# Designing a minibinder for the Elf-3 PNT domain

The target is the PNT domain of human Elf-3, an ETS-related transcription factor. The site spans a helical surface and its neighbouring loops.

Target sequence: NPQMSLEGTEKASWLGEQPQFWSKTQVLDWISYQVEKNKYDASAIDFSRCDMDGATLCNCALEELRLVFGPLGDQLHAQLRDLTSSS

Starting binder: MFENWSKKEREAELKDVQRRLKNATDLMKALTERSLSKYNAAKKAGSEEAIAVAERYQRYKKAYLKQHKGLVDDIEELKELIAAA

The predicted pose of the binder on its target:
Amino acid sequence: NPQMSLEGTEKASWLGEQPQFWSKTQVLDWISYQVEKNKYDASAIDFSRCDMDGATLCNCALEELRLVFGPLGDQLHAQLRDLTSSS
Amino acid sequence: MFENWSKKEREAELKDVQRRLKNATDLMKALTERSLSKYNAAKKAGSEEAIAVAERYQRYKKAYLKQHKGLVDDIEELKELIAAA
């Protein structure tokens, strides 16, 4: 199914941008990607507090990410640091 | 707990909880769309992976619904307290 494969790649609109510039929609898409990629148990996530744009997300302390995302917060923090450091 | 707050504090919290309800719904929508996409792809590759995707999605949905209910209950309580003040 060429549409599914290509649309999956094209829907990753956050790939070409630095995390601090992501929109809220791009952040949500990235989080959903990380959850499914890591087969993470999202039951530990505080769904009500995952409303951040990229600037806000990048300024979150590790403790804030843990409060919102549970154990996934550590992974997200590490990935964000890699993305911002590599650039 | 809201009984000990001023009307102004209750009104601010109501707006915050309503915003948090929308945020929860937005994240759940994104997870649903991605889980469905992954489920459909896994179905083509084999049923075991598709079952695992579906089972993870059900856990997301269960956690979401519990949190959603809590937020709705808080909204209802705040509205009653504000109206009674």

The structures are computer models, and every effect on binding is predicted from them, not measured. All substitutions are in the binder, and each trial builds on and is compared with the running best, initially the starting design.

## The two binder helices

Q: Binder Arg56 forms a salt bridge with target Glu36, while binder Tyr60 hydrogen-bonds to that glutamate and touches target Val35 and Ala42. What do p.Arg56Lys and p.Tyr60Val do?

A: Predicted affinity falls. Lysine bonds to the backbone of target Lys39, and valine touches target Ala42 and Phe47. Losing the arginine's salt bridge or the ring's bulk may be responsible.

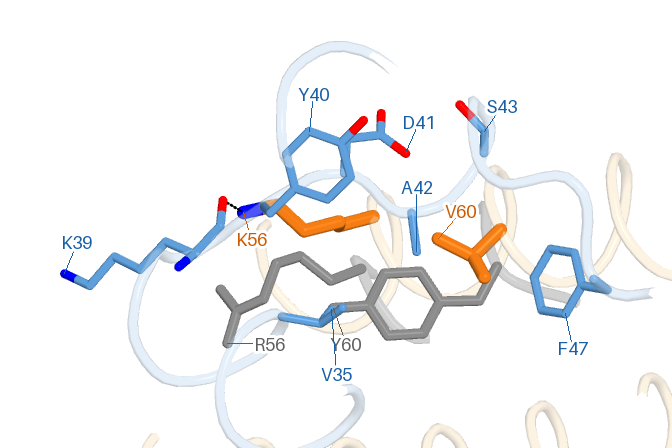
Substitutions p.Tyr60Val and p.Arg56Lys, with old side chains gray, new ones orange, and target residues including Val35, Lys39 and Phe47 blue. Here and below, any dashes link polar atoms that lie close in one sampled model; some don't hold up in repeat predictions, and the text doesn't count them.

Q: Binder Lys29 and Lys44 make no lasting target contact. Do p.Lys29Arg and p.Lys44Ala matter?

A: Predicted affinity is about unchanged, and the starting design stays. Neither replacement engages the target.

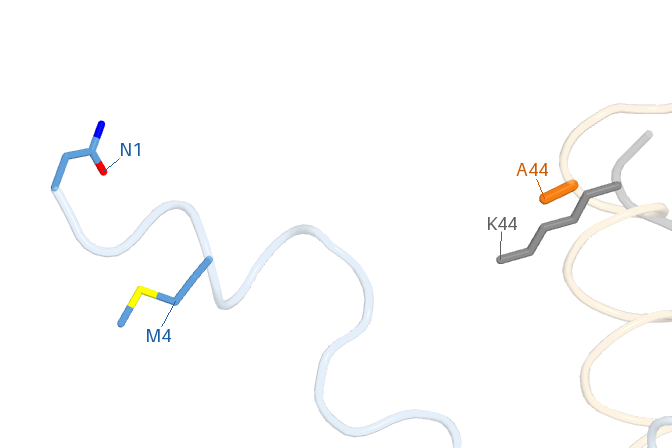
Substitution p.Lys44Ala with target Asn1 and Met4.

Q: Binder Arg20 and Asn23 hydrogen-bond to target Ser48, the asparagine also to target Asp51. What follows from p.Arg20Thr and p.Asn23His?

A: The pair is predicted to be severely damaging. Histidine keeps a bond to target Asp51, but both bonds to target Ser48 vanish, probably loosening the hold on this loop.

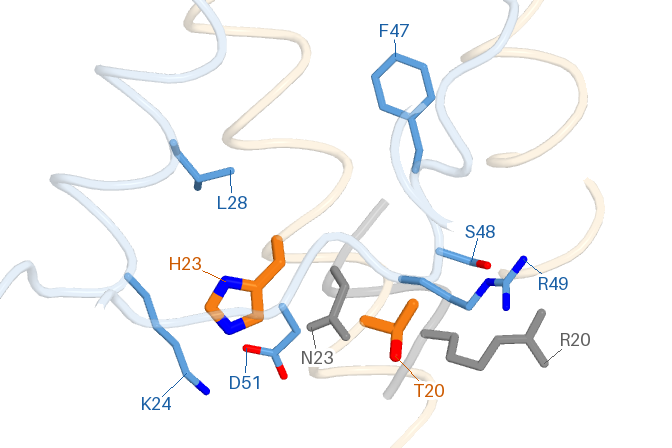
Substitutions p.Asn23His and p.Arg20Thr with target Lys24, Ser48 and Asp51.

Q: Binder Leu31 touches target Ser32, Val35 and Phe47, binder Tyr60 bonds to target Glu36, and binder Arg10 has no regular target partner. What about p.Arg10Leu, p.Leu31Tyr and p.Tyr60Phe?

A: Predicted affinity rises slightly, giving a new running best. Binder Tyr31 takes over hydrogen bonding to target Glu36, while binder Phe60 rests against target Val35, Ala42 and Phe47. This division of polar and nonpolar work may help, though no substitution is tested alone.

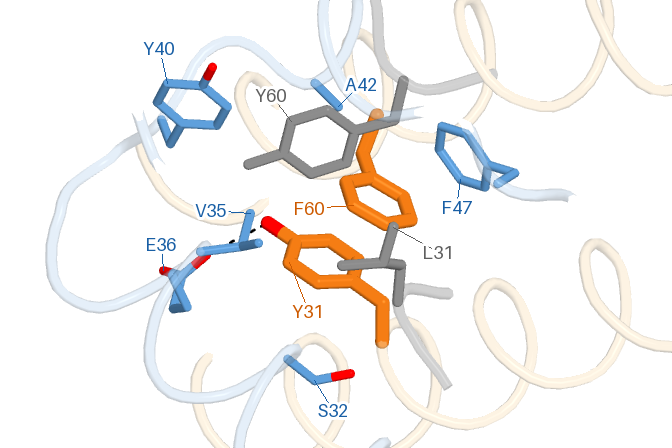
Substitutions p.Tyr60Phe and p.Leu31Tyr with target Val35, Glu36 and Phe47.

## Around target Leu28 and Phe47

Q: Binder Ala24 shares a backbone hydrogen bond with target Phe47, which binder Phe60 also touches. How do p.Ala24Ile and p.Phe60Leu fare?

A: Predicted affinity falls sharply. The binder shifts, with isoleucine against target Phe47 and Ser48, and leucine against target Ser32 and Val35. Crowding at a close approach, loss of the ring, or both could explain it.

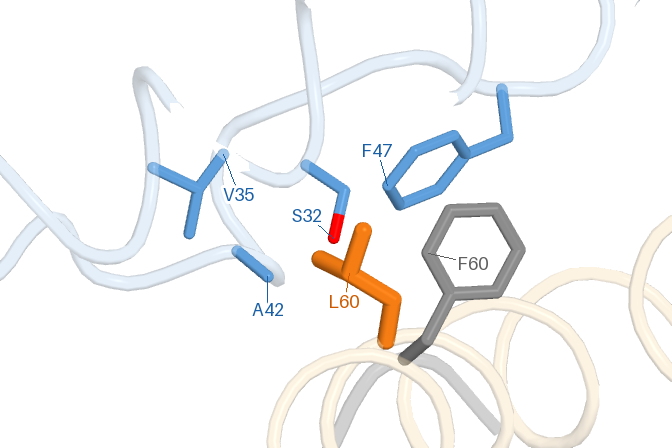
Substitution p.Phe60Leu with target Ser32, Val35 and Phe47, the old binder overlaid on the new pose.

Q: Binder Ala30 touches target Leu28, while binder Met1 has no persistent contact. What comes of p.Met1Gly and p.Ala30Val?

A: The pair is predicted to be advantageous and is carried forward. Valine reaches target Asp29 as well as Leu28, so its extra methyl groups plausibly fill spare room.

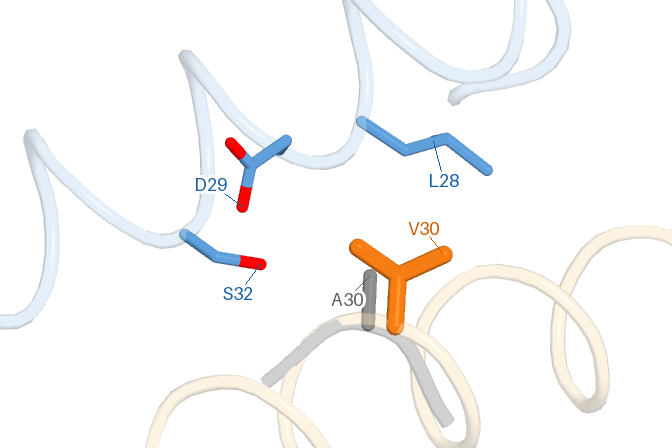
Substitution p.Ala30Val with target Leu28, Asp29 and Ser32.

Q: Binder Leu10 lacks a target partner, binder Asp26 grazes target Leu28, binder Leu27 touches target Leu28, Phe47 and Cys50, and binder Tyr31 bonds to target Glu36. What do p.Leu10Lys, p.Asp26Glu, p.Leu27Phe and p.Tyr31Leu do?

A: They are predicted to be tolerated, with no clear gain, and are not kept. Glutamate pairs with target Lys24, and phenylalanine additionally reaches target Ile31 and Ile45. Lost hydrogen bonds, including the tyrosine's, may offset these gains.

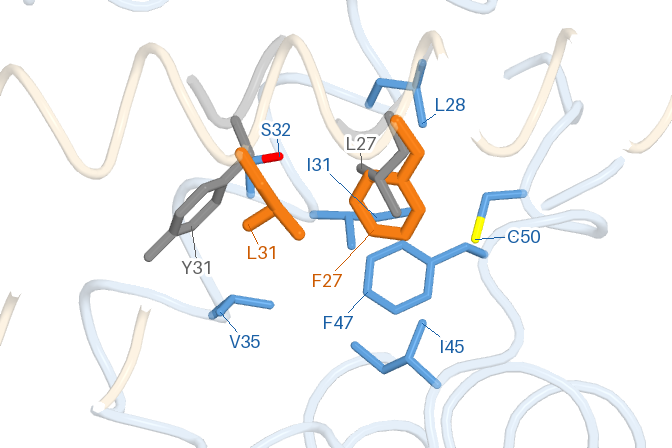
Substitutions p.Leu27Phe and p.Tyr31Leu with target Ile31, Val35, Ile45 and Phe47.

## Along the target helix

Q: Binder Tyr31 lies against target Ser32, Val35 and Glu36, binder Arg34 forms a salt bridge with target Asp29, and binder Ser37 has no stable contact. What happens with p.Tyr31Leu, p.Arg34Met and p.Ser37Gln?

A: Predicted affinity falls steeply. The binder shifts, leucine disengages, and methionine meets target Thr25, Leu28 and Asp29. Since the previous trial accommodates the same leucine, the missing salt bridge is a likely contributor.

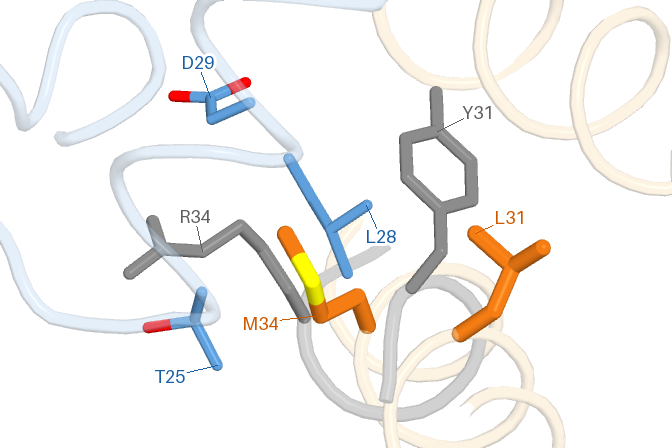
Substitutions p.Arg34Met and p.Tyr31Leu with target Thr25, Leu28 and Asp29, the old binder overlaid on the new pose.

Q: Binder Asn23, Arg34, Arg56 and Tyr64 contact target Ser48, Asp29, Glu36 and Phe47, respectively. How do p.Asn23His, p.Arg34Leu, p.Arg56Glu and p.Tyr64Phe fare?

A: The combination is predicted to be damaging. In a shifted pose, histidine bonds to target Asp51 and phenylalanine still touches target Phe47. Two salt bridges are gone and the new glutamate sits near target Glu36, suggesting a poorer charge match.

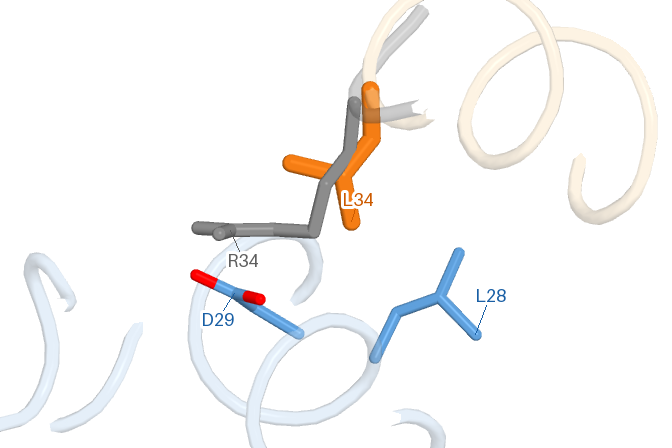
Substitution p.Arg34Leu with target Leu28 and Asp29, the old binder overlaid on the new pose.

Q: Binder Tyr31 bonds to target Glu36, and binder Phe60 covers target Val35, Ala42 and Phe47. What if p.Tyr31Leu and p.Phe60Tyr restore the starting residues?

A: Predicted affinity falls. Leucine touches target Phe47, while the new tyrosine leaves that ring and bonds to target Glu36 and the backbone of target Tyr40. The hydroxyl seems better placed at binder position 31 than at 60.

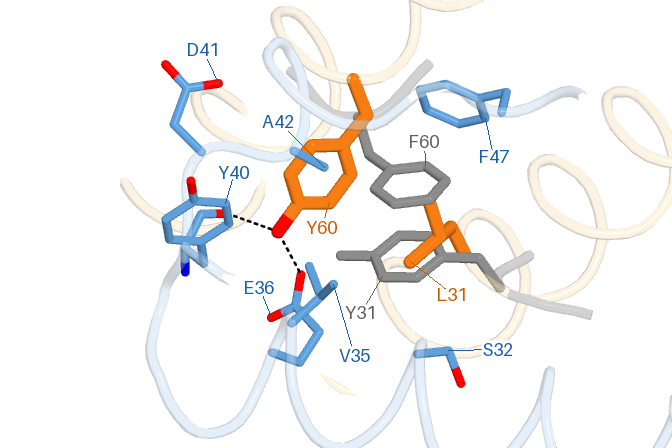
Substitutions p.Phe60Tyr and p.Tyr31Leu with target Glu36, Tyr40 and Phe47.

Q: Binder Val30 touches target Leu28 and Asp29, whereas binder Glu55 and Arg59 have no consistent target partners. What about p.Val30Ala, p.Glu55Lys and p.Arg59Asn?

A: This set is predicted to be damaging. Alanine reaches only target Leu28, and the other two remain unengaged. That fits a benefit from valine's added bulk without proving it.

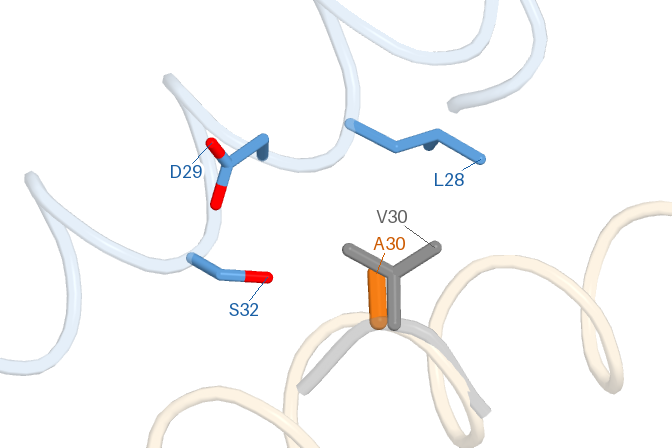
Substitution p.Val30Ala with target Leu28, Asp29 and Ser32.

Q: Binder Asp26 only brushes target Leu28, while binder Tyr31 contacts target Ser32, Val35 and Glu36. Where do p.Asp26Phe and p.Tyr31Lys lead?

A: Predicted affinity falls. The binder docks differently, with phenylalanine on target Ala42, Ser43 and Phe47, and lysine paired with target Asp29. These contacts apparently do not make up for the former arrangement.

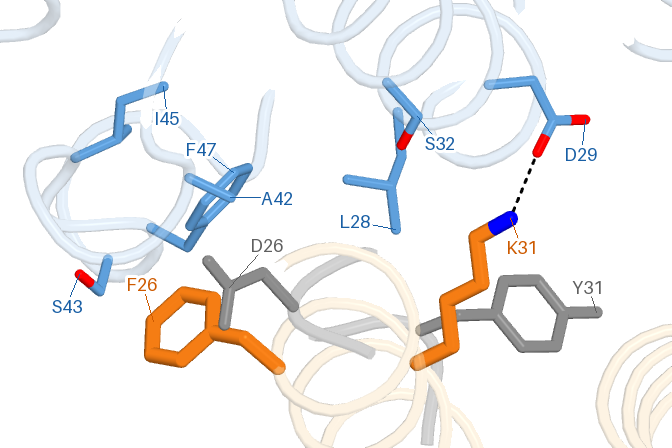
Substitutions p.Tyr31Lys and p.Asp26Phe with target Asp29, Ala42 and Phe47, the old binder overlaid on the new pose.

## The periphery and the central patch

Q: Binder Asn4, Trp5, Lys22 and Arg59 make no sustained target contact. What is the effect of p.Asn4Ser, p.Trp5Met, p.Lys22Gly and p.Arg59Asn?

A: Predicted affinity rises a little, and all four join the running best. None gains a lasting partner, so the contacts do not explain the result.

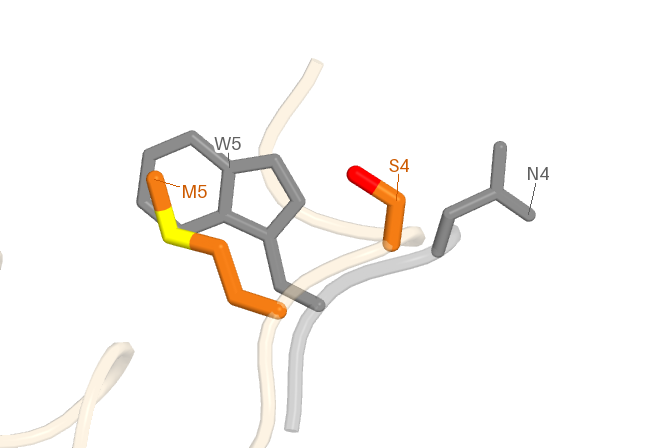
Substitutions p.Asn4Ser and p.Trp5Met, with no target residue near enough to draw.

Q: Binder Arg19 now pairs with target Asp51, binder Phe60 touches target Val35, Ala42 and Phe47, and binder Glu33 is unengaged. What do p.Arg19Ser, p.Glu33Arg and p.Phe60Tyr do?

A: They are predicted to be severely damaging. The binder cannot be placed reliably, so its new contacts are unknown, although serine cannot supply the former salt bridge.

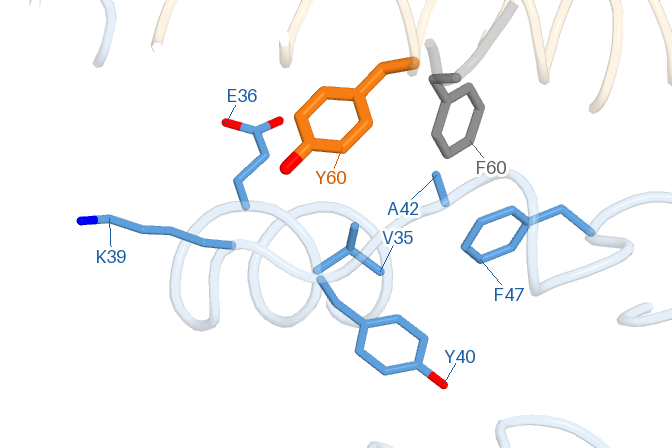
Substitution p.Phe60Tyr with target Val35, Glu36, Ala42 and Phe47.

Q: Starting from those same contacts, what about just p.Arg19Ser and p.Phe60Tyr?

A: Predicted affinity again falls sharply, and the pose remains uncertain, so the damage does not require p.Glu33Arg. Earlier designs dock with binder Tyr60, which casts suspicion on losing binder Arg19, but having tyrosines at both binder positions 31 and 60 could also be responsible.

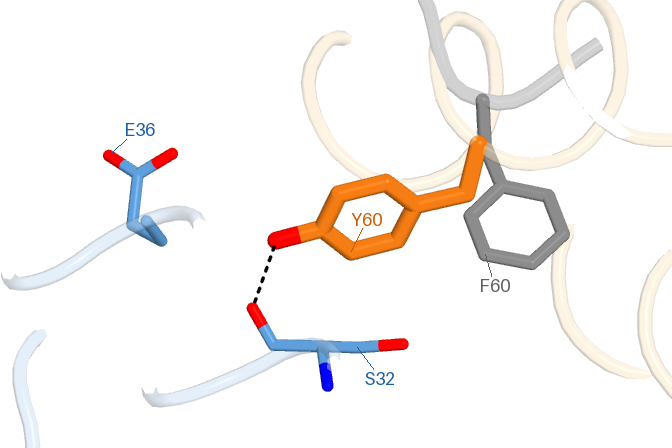
Substitution p.Phe60Tyr with target Ser32 and Glu36, the old binder overlaid on the new pose.

Q: Binder Asp26 skims target Leu28, and binder Tyr64 leans on target Phe47. How do p.Asp26Ala and p.Tyr64Lys fare?

A: A large fall in predicted affinity follows. The binder adopts another pose, where alanine hardly reaches target Ala42 and lysine just grazes target Ser32. A charged chain is probably a poor replacement for a ring beside target Phe47.

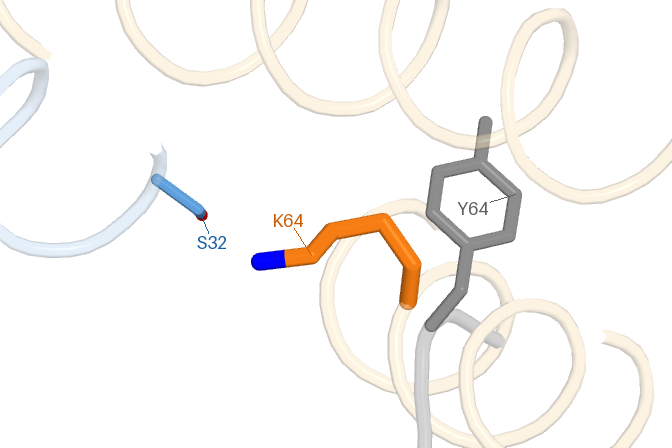
Substitution p.Tyr64Lys with target Ser32, the old binder overlaid on the new pose.

Q: Binder Arg34 pairs with target Asp29, and binder Ser37 lightly contacts target Glu7 and Thr9. What results from p.Arg34Asp and p.Ser37Leu?

A: The pair is predicted to be highly damaging. The binder shifts, leucine finds no partner, and aspartate lies near target Asp29, probably turning attraction into repulsion.

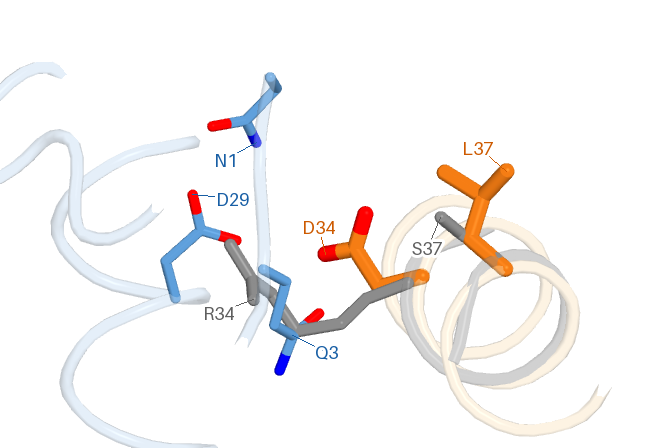
Substitutions p.Arg34Asp and p.Ser37Leu with target Asn1, Gln3 and Asp29, the old binder overlaid on the new pose.

Q: Neither binder Gln18 nor binder Lys29 holds a target contact. Do p.Gln18Lys and p.Lys29Met change anything?

A: Predicted affinity rises slightly, and both are kept. Neither replacement engages the target, leaving the gain unexplained.

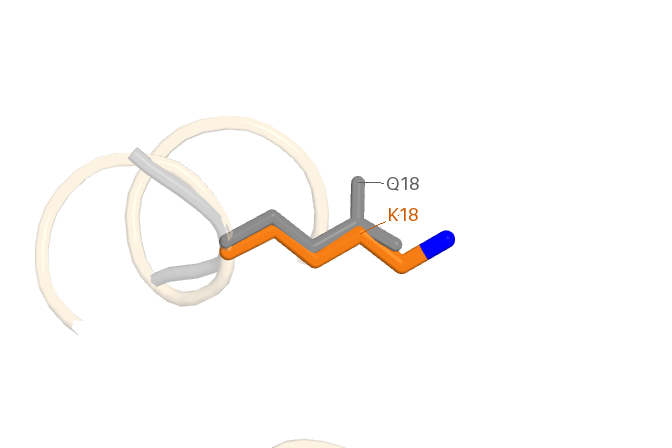
Substitution p.Gln18Lys, with no target residue near enough to draw.

## The whole interface

The overall best design carries p.Met1Gly, p.Asn4Ser, p.Trp5Met, p.Arg10Leu, p.Gln18Lys, p.Lys22Gly, p.Lys29Met, p.Ala30Val, p.Leu31Tyr, p.Arg59Asn and p.Tyr60Phe. Its predicted affinity is far above that of the start, and its interface is modelled with confidence.

Final binder: GFESMSKKELEAELKDVKRRLGNATDLMMVYTERSLSKYNAAKKAGSEEAIAVAERYQNFKKAYLKQHKGLVDDIEELKELIAAA

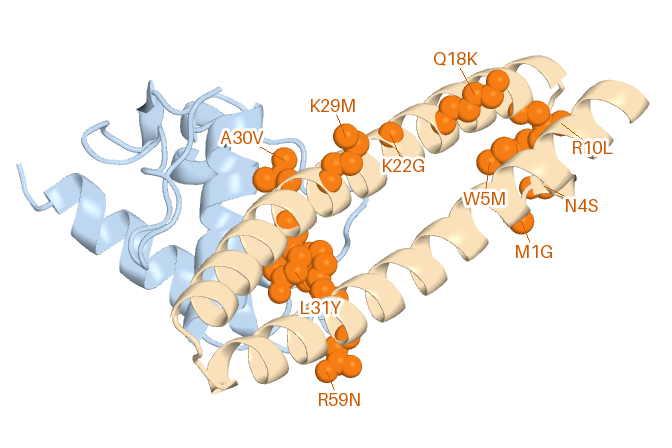
The final complex, with the target pale blue, the binder pale orange, and side chains that differ from the start as orange spheres.

The predictions favor a hydrophobic centre around target Phe47, formed by binder Ala24, Leu27, Phe60, Ala63 and Tyr64, with aromatic rings at 60 and 64. Along the target helix, they favor valine at binder position 30 against target Leu28, and tyrosine at 31 bonding to target Glu36.

Polar contacts surround this centre in the preferred model. Binder Arg19 pairs with target Asp51, binder Arg34 with target Asp29, and binder Lys38 and Arg56 with target Glu36. Binder Arg20 and Asn23 hydrogen-bond to target Ser48, and binder Gln67, never varied, bonds to the backbone of target Ile45 and Phe47.

Because substitutions come in groups, advice on single positions remains an inference. The predictions favor keeping those salt bridges and hydrogen bonds, and avoiding acidic residues at binder positions 34 and 56, lysine at 31 or 64, added bulk at 24, and smaller aliphatic side chains at 60.